# Fitting an antibody to the Mop domain of ModC

The surface covered here combines hydrophobic strands, a short helical stretch and loops bearing positive charges. It belongs to the Mop domain of ModC, the molybdenum import ATP-binding protein of Aliivibrio fischeri, and the binder is an antibody Fv. None of these antibodies has been made or assayed, so all structures and outcomes are computed.

Target sequence: HSSIRNILPVVIEDLSEDKENDVVAVKLNLSGHVLWANITLWARDELQLGIGQSWFAQIKGVSVTQSD

Starting design: VH: QVQLVESGGGVVRPGRSLRLSCAASGFIKNNLQLNWVRQAPGKGLEWVAYILIVLNKIYYRDSVKGRFTISRDDSKNTLYLQMNSLRTEDTAVYYCARFMEVLFLYGLPFHEDPVWGLGTTVTVSS VL: DIVMTQSPLSLSVTPGEPASISCRSSQSLQDSFGNNYLDWYLQKPGHSPQLLIYLASNRASGVPDRFSGSGSGTEYTLKISRVEAEDVGVYYCMQDIGDTVTFGQGTKLEIK

Structure prediction before any mutation:
């Protein structure tokens, strides 16, 4: 069992390599929110990240909150 | 890229209200979390409140609970801090800030770059 | 709230010499995955705070490698291997593991 943090579904909407900075820009849809994140080329390759994939993401600094 | 600009500071007497604005250059709803941080003259940094936008959850420091309210207007890309019942100890420069937010995917971190505004000054005095 | 205590509160350093700042938390900042939710900021005179270190030991983009962070649980350290004139300002540790965020009191670094 893991520590309770916000674990939310994400879908990868776009991946693009930024050759000038040697990073991969990732467009994420996080429960209806569009986020951009830069990752290492290593992370993209290690996880075999691809457009359309569904993943779960953990967000730091927040306790899991139950809504009524 | 992303920029945060605060406004709405001023000089007011104790017991009065002010509303601070934080205008974002991108879509405000595309941020995970936005913070208000303040700094009294000659003092250290003090976190005031944040909104976790993904969950629409708002957290306040104890000393401002019930007096300060975060709200947002996505159509204007603006975060607000409504400050009621102001006290002299609320005198500070108020920053709007995005902290380094780490998003873990199978334990591998993804992050957004931190962004701080330049601040807006609030003075509460007789 | 988690109390963050910095030591020392003031530090005077000869250029080229090392500096070390400690931060102690009243509760563990470590999650069950081993991440330590402790950031270090530098606020230069007249400027907004800038991030130096996140998750205890990771340097933020553009931060020189003479800055390093270490520690876990309740005790953390920021080290500057060789202090330069541009390093003057106030250093803050910050935690954001819980529902609220707290900063340490700050450590003022000056050049001797």
């Amino acid at each position: 069992h893991s520590s309770i943090r916000n674990i939310l579904p994400v879908v990868i909407e776009d991946l693009s390599e930024d050759k000038e900075n040697d990073v991969v820009a990732v467009k994420l849809n996080l429960s209806g929110h569009v986020l951009w994140a830069n990752i290492t080329l290593w992370a993209r390759d290690e996880l075999q990240l691809g457009i359309g994939q569904s993943w779960f993401a953990q967000i730091k600094g927040v306790s899991v909150t139950q809504s009524d | 890229q992303v920029q945060l600009v605060e406004s709405g500071g001023g000089v007011v007497r104790p017991g009065r209200s002010l509303r601070l604005s934080c205008a974002a250059s991108g879509f405000i709803k595309n941020n995970l979390q936005l913070n208000w941080v303040r700094q009294a003259p000659g003092k250290g940094l003090e976190w005031v409140a944040y909104i976790l936008i993904v969950l629409n959850k708002i957290y306040y420091r104890d000393s401002v609970k019930g007096r300060f309210t975060i709200s947002r207007d996505d159509s204007k890309n603006t975060l607000y801090l409504q400050m009621n019942s102001l006290r002299t100890e609320d005198t500070a420069v108020y920053y709007c800030a995005r902290f380094m937010e780490v998003l873990f995917l199978y334990g591998l971190p993804f992050h957004e770059d931190p962004v701080w505004g330049l601040g807006t000054t609030v003075t509460v005095s007789s | 709230d988690i109390v963050m205590t910095q030591s020392p509160l003031s530090l005077s350093v000869t250029p080229g010499e090392p500096a070390s700042i400690s931060c102690r938390s009243s509760q563990s900042l470590q999650d069950s995955f081993g991440n330590n939710y402790l950031d270090w900021y530098l606020q230069k005179p007249g400027h907004s705070p800038q991030l130096l270190i996140y998750l205890a030991s990771n340097r933020a983009s553009g931060v020189p490698d003479r800055f390093s962070g270490s520690g876990s649980g309740t005790e953390y350290t920021l080290k500057i291997s060789r202090v330069e004139a541009e390093d003057v300002g106030v250093y803050y540790c910050m935690q954001d593991i819980g529902d609220t965020v707290t900063f340490g009191q700050g450590t003022k670094l000056e050049i001797k």

Numbering runs sequentially along each chain, without an antibody numbering scheme. Binder residues are marked VH or VL, and unmarked residues are the target's. Each step modifies the incumbent, the best design so far.

## Step 1: VH Phe104Ile + VL Asp39Glu + VL Ile97Ser

The starting design has no reliable placement, so its contacts are unknown. What comes of removing a ring, lengthening an acid and adding a hydroxyl?

The combination is predicted to be neutral and is dropped. The antibody's position remains uncertain.

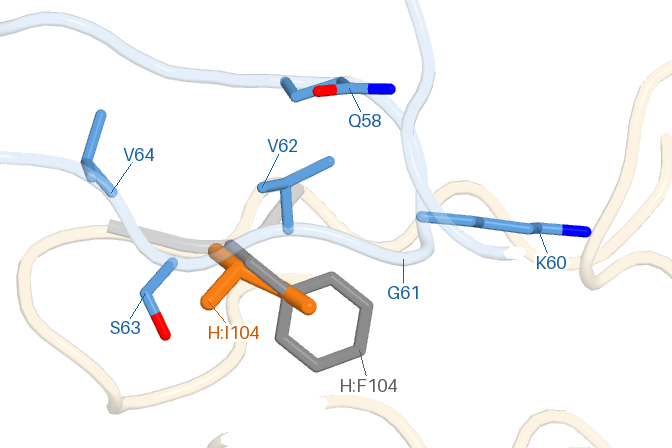
VH Phe104Ile near Gln58, Lys60 and Val62, with the old side chain gray, the new one orange and target residues blue. Dashes in these pictures mark polar contacts in a single prediction; the text goes by what most predictions agree on, which may be fewer bonds.

## Step 2: VH Tyr59Gln

What if this CDR-H2 tyrosine, also without assignable contacts, becomes glutamine?

Predicted binding is essentially unchanged. No dependable pose emerges, and the starting design stays.

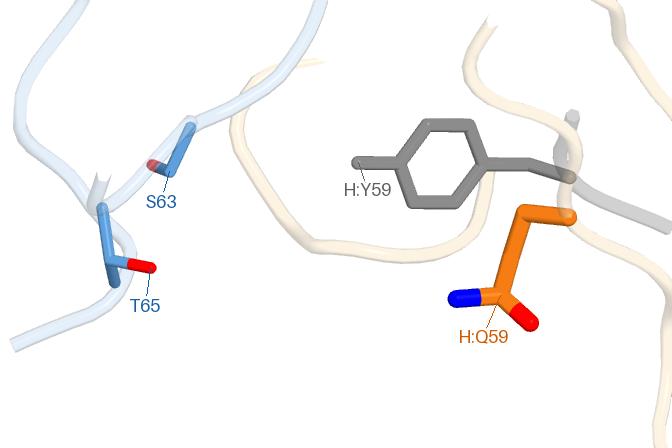
VH Tyr59Gln beside Ser63 and Thr65.

## Step 3: VH Leu103Ile + Tyr106Arg + Leu108Tyr

These CDR-H3 residues have no known partners. How does replacing them together fare?

It is predicted to improve binding greatly, giving a new incumbent with a defined pose. VH Tyr108 lies against helical Trp42, Ala43, Glu46 and Leu47, VH Arg106 meets Leu47 and Trp55, and VH Ile103 grazes the patch around Leu28. Covering the helix probably anchors the loop, though no edit is isolated.

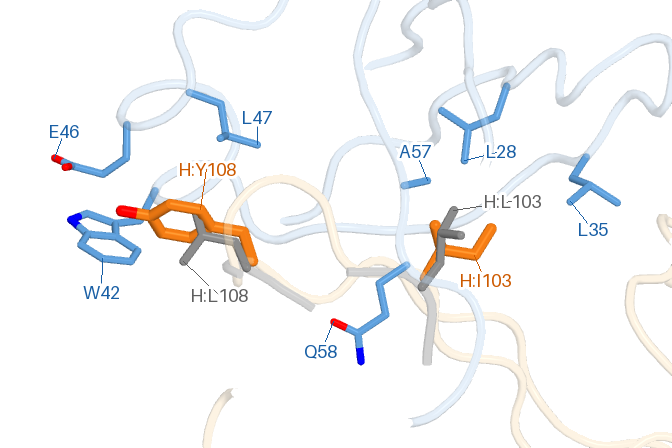
VH Leu103Ile + Leu108Tyr with Leu28, Leu35, Trp42 and Leu47.

## Step 4: VH Arg106Phe

VH Arg106 rests on Leu47 and Trp55. How does phenylalanine suit these nonpolar neighbors?

It is predicted to be strongly deleterious, so arginine stays. The antibody loses its defined placement, perhaps because the site needs a flexible chain whose charged tip can reach water.

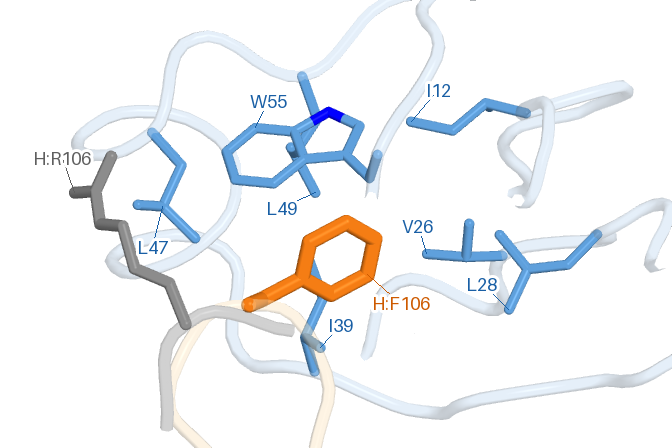
VH Arg106Phe near Leu47, Leu49 and Trp55.

## Step 5: VH Asn30Ser + Asn31Ser + Pro109Leu

VH Asn30 contacts Val34 and hydrogen-bonds to its backbone, VH Asn31 brushes Leu35, and VH Pro109 skims Asn38 and Ile39. What do two serines and a leucine do?

Their predicted effect is neutral, and the incumbent stands. VH Ser30 leans on Leu35, while VH Leu109 stays peripheral. A backbone hydrogen bond to His33 passes from VH Lys29 to VH Ser31, suggesting an even trade.

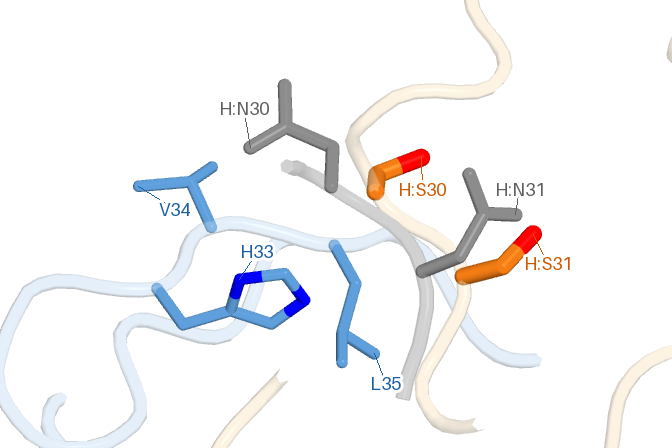
VH Asn30Ser + Asn31Ser along His33, Val34 and Leu35.

## Step 6: VH Asn30Asp + Asn31Trp + Phe104Asn

VH Phe104 lies against Gln58, their backbones hydrogen-bonded. What if it changes along with the same two asparagines?

The set is predicted to be neutral and is not kept. VH Asp30 preserves the Val34 contacts, and VH Trp31 finds no lasting partner. VH Asn104 loses the packing but retains the backbone bond, so the ring may be dispensable.

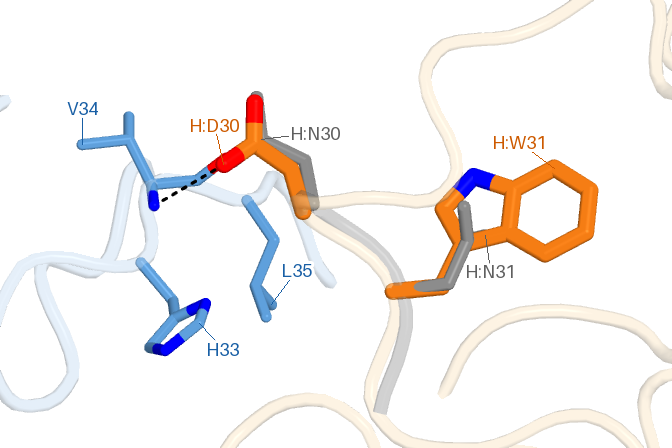
VH Asn30Asp + Asn31Trp along His33, Val34 and Leu35.

## Step 7: VH Gln33Asp + Tyr59Glu + Glu112Val

VH Gln33 hydrogen-bonds to Lys60, VH Tyr59 has no consistent partner, and VH Glu112 grazes Trp36. Does redistributing negative charge matter?

The prediction is neutral, leaving the incumbent in place. VH Asp33 meets Val62 instead of pairing with Lys60, VH Glu59 remains unengaged, and VH Val112 reaches Ala37. Gains and losses may cancel.

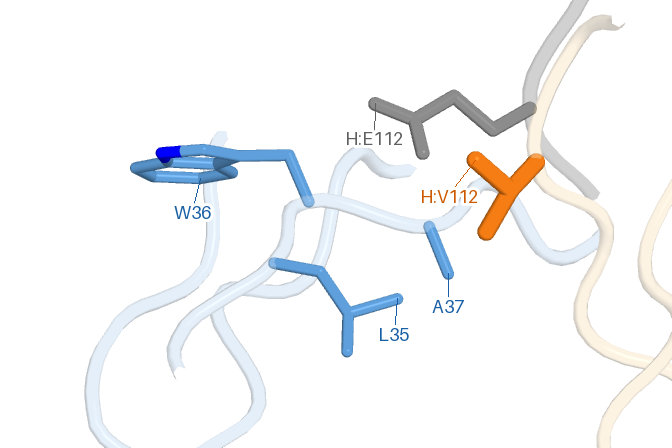
VH Glu112Val by Leu35, Trp36 and Ala37.

## Step 8: VH Glu112Asn

What happens when that glutamate beside Trp36 alone becomes asparagine?

The edit is predicted to be slightly beneficial and is carried forward. Contact with Trp36 stays faint, but VH Phe110 now settles against Ala37, so the benefit may be indirect.

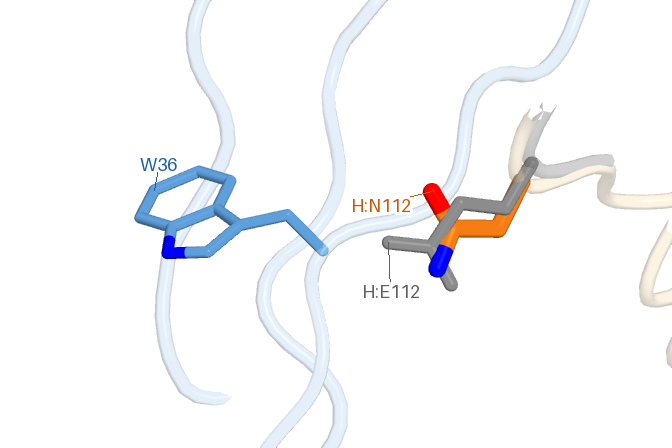
VH Glu112Asn next to Trp36.

## Step 9: VH Lys29Ser + Met100Ile + Pro109Leu

VH Lys29 bonds to His33 through its backbone, VH Met100 has no stable target contact, and VH Pro109 skims Asn38 and Ile39. What follows from replacing them?

The trio is predicted to stabilize the complex and joins the incumbent. Its own contacts are unchanged, but VH Asn112 and VL Ser32 gain hydrogen bonds to the backbones of Trp36 and Val62, respectively, while VH Phe110 leaves Leu28. The loops may sit better, though the responsible edit is unknown.

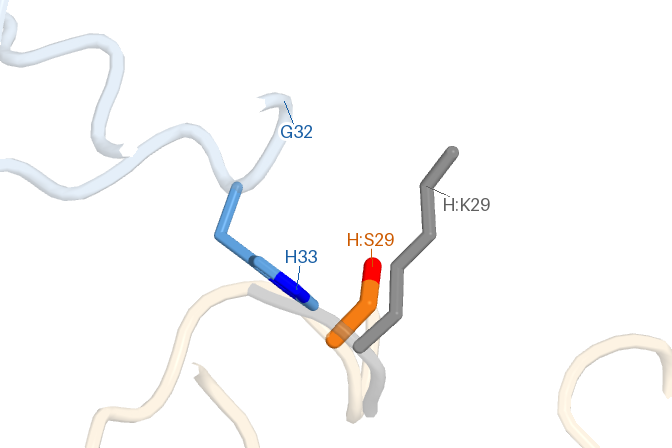
VH Lys29Ser near Gly32 and His33.

## Step 10: VH Asn31Gln + Ile100Pro + Tyr108Leu

VH Asn31 brushes Leu35, VH Ile100 is unengaged, and VH Tyr108 covers the helix. How do these replacements compare?

They are predicted to impair binding severely and are discarded. No reliable pose remains. Leucine may cover the helix poorly, or proline may distort CDR-H3.

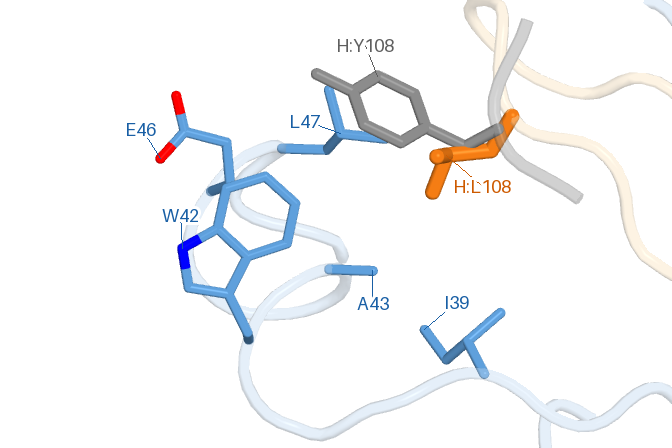
VH Tyr108Leu at Trp42, Ala43, Glu46 and Leu47.

## Step 11: VH Asn30Met + Leu105Met + Phe110Ile

VH Asn30 touches Val34, VH Leu105 touches Trp55 and Ala57, and VH Phe110 nestles among Val26, Ala37, Ile39, Leu47 and Leu49. What do these nonpolar substitutes bring?

A large destabilization is predicted, so the incumbent holds. The placement becomes uncertain. Isoleucine plausibly underfills the ring's pocket, although either methionine could contribute.

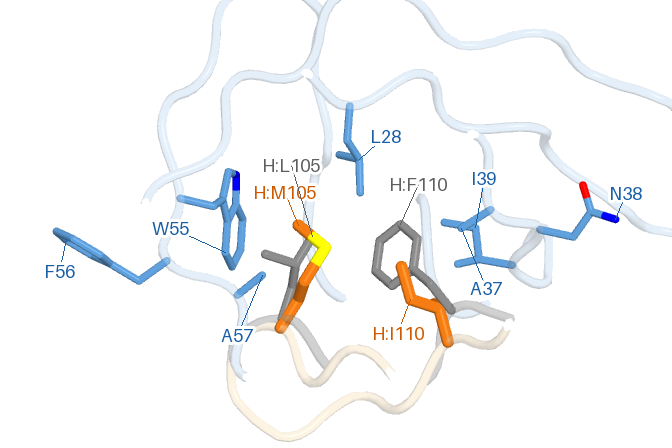
VH Leu105Met + Phe110Ile among Ala37, Ile39, Trp55 and Ala57.

## Step 12: VH Asn30Leu + VH Val54Asn + VL Asp99Asn

VH Asn30 sits on Val34 and VH Val54 on Leu8 and His33, while VL Asp99 lacks a steady partner. How does altering their polarity play out?

It is predicted to be highly deleterious and is rejected. The antibody shifts, with VH Leu30 on Leu35, Trp36 and Ala37, and VH Asn54 bonding to His33 but leaving Leu8. VH Gln33 also loses Lys60, and the new contacts apparently fail to compensate.

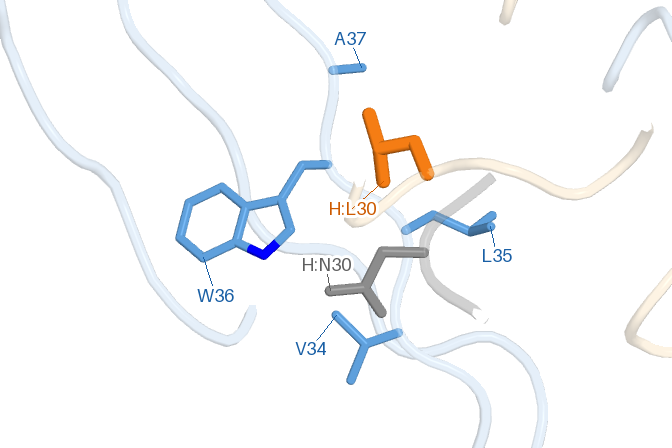
VH Asn30Leu near Val34 through Ala37, with the old binder superimposed on the new pose.

## Step 13: VH Tyr108Met + VH Leu109Met + VL Ile97Gln

VH Tyr108 spans the helix, VH Leu109 skims Asn38 and Ile39, and VL Ile97 grazes Lys60 and Gly61. What do flexible chains do here?

They are predicted to destabilize the complex greatly and are dropped. In a shifted pose, VH Met108 misses Glu46, VH Met109 disengages, and VH Gln33 loses Lys60. Together with step 10, this suggests the helix prefers tyrosine's broad ring, though neither step isolates it.

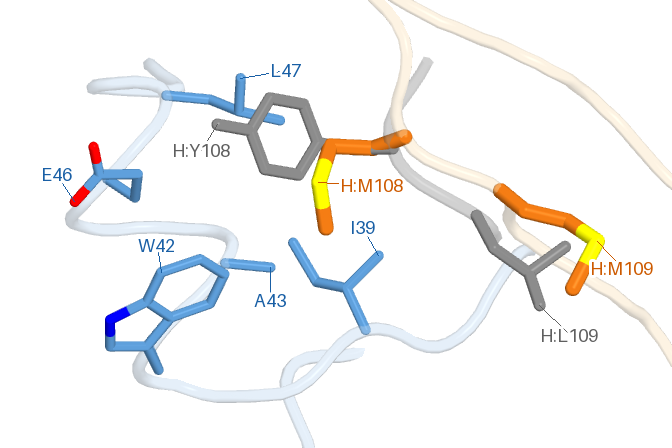
VH Tyr108Met + Leu109Met beside Ile39, Trp42, Glu46 and Leu47.

## Step 14: VH Val54Leu + Leu55Ser + His111Glu

VH Val54 contacts Leu8 and His33, VH Leu55 contacts Arg5 and Leu8, and VH His111 pairs backbones with Asn38. What is the effect of changing all three?

The set is predicted to impair binding and is left behind. VH Leu54 now meets Leu30, His33 and Val62, VH Ser55 meets Gln66, and VH Glu111 keeps the backbone bond. Uncovering Leu8 and losing the bond from VH Gln33 to Lys60 are plausible costs.

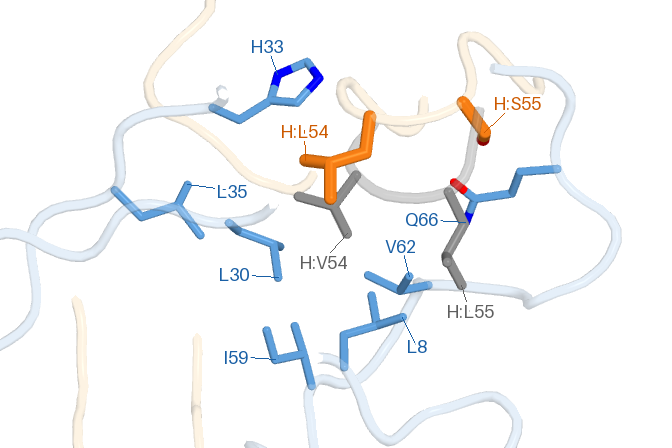
VH Val54Leu + Leu55Ser with Leu8, His33, Val62 and Gln66.

## Step 15: VH Asn31Ser + Lys57Glu + Leu105Ile

VH Asn31 brushes Leu35, VH Lys57 lies near Arg5, and VH Leu105 rests on Trp55 and Ala57. How does this combination fare?

It is predicted to improve binding slightly and becomes the incumbent. VH Glu57 forms a salt bridge with Arg5, VH Ile105 adds Val10, and the VH Ser31 backbone bonds to His33, although VH Asn112 loses its Trp36 bond. Turning repulsion into attraction probably helps, but is not tested alone.

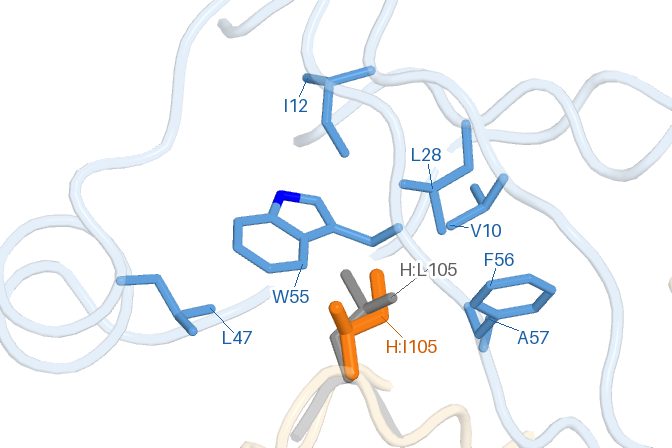
VH Leu105Ile near Val10, Trp55 and Ala57.

## Step 16: VH Ser29Thr + Ile105Leu + His111Asn

VH Ser29 grazes His33 through Leu35, VH Ile105 touches Val10, Trp55 and Ala57, and VH His111 pairs with Asn38. What do these swaps change?

They are predicted to be neutral and are not adopted. VH Thr29 bonds to His33 through its backbone, VH Asn111 keeps Asn38, and VH Leu105 gives up Val10, which hints that this contact is minor.

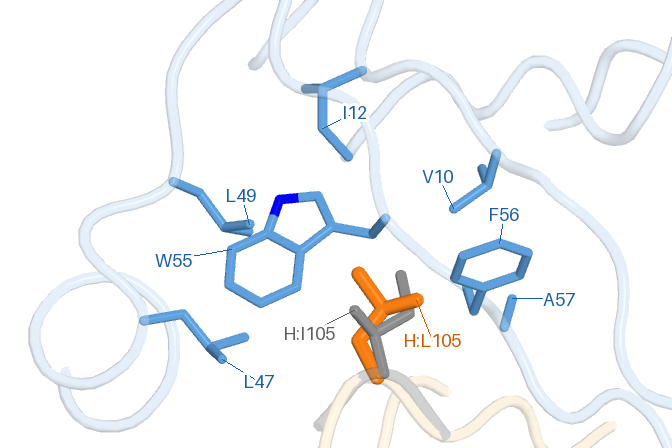
VH Ile105Leu near Val10, Trp55 and Ala57.

## The resulting design

The best design comes from step 15, with a confidently modelled interface and far better predicted binding than the start. It carries VH Lys29Ser + Asn31Ser + Lys57Glu + Met100Ile + Leu103Ile + Leu105Ile + Tyr106Arg + Leu108Tyr + Pro109Leu + Glu112Asn, with VL unchanged.

Final design: VH: QVQLVESGGGVVRPGRSLRLSCAASGFISNSLQLNWVRQAPGKGLEWVAYILIVLNEIYYRDSVKGRFTISRDDSKNTLYLQMNSLRTEDTAVYYCARFIEVIFIRGYLFHNDPVWGLGTTVTVSS VL: DIVMTQSPLSLSVTPGEPASISCRSSQSLQDSFGNNYLDWYLQKPGHSPQLLIYLASNRASGVPDRFSGSGSGTEYTLKISRVEAEDVGVYYCMQDIGDTVTFGQGTKLEIK

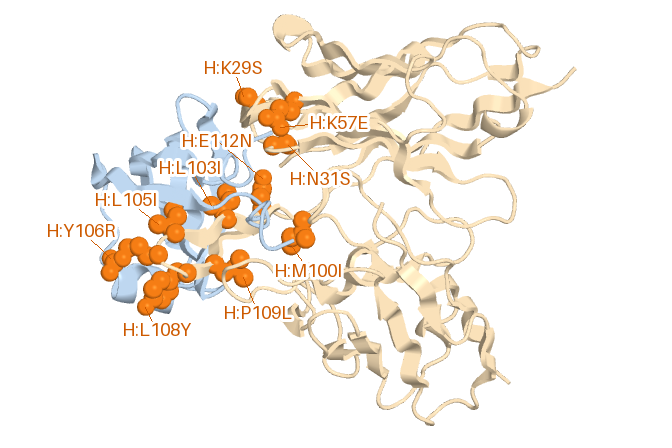
The final complex, with the target pale blue, the binder pale orange and side chains that differ from the start as orange spheres.

## What this target wants

The predictions favor a CDR-H3 that covers the hydrophobic strands and helix: tyrosine at VH 108, arginine at VH 106, phenylalanine at VH 110, and branched aliphatic residues at VH 103 and 105. VH 104 and 111 bond through their backbones and appear more tolerant.

Around this core, they favor nonpolar VH 54 and 55 over Leu8 and complementary partners for the target's positive charges. VH Glu57 and VL Asp99 meet Arg5, while VH Gln33, VH Tyr50 and VL Asp96 meet Lys60.

The clearest thing to avoid is phenylalanine at VH 106. On the less direct evidence of combined edits, the predictions also disfavor removing the rings at VH 108 and 110 or making VH 54 and 55 polar.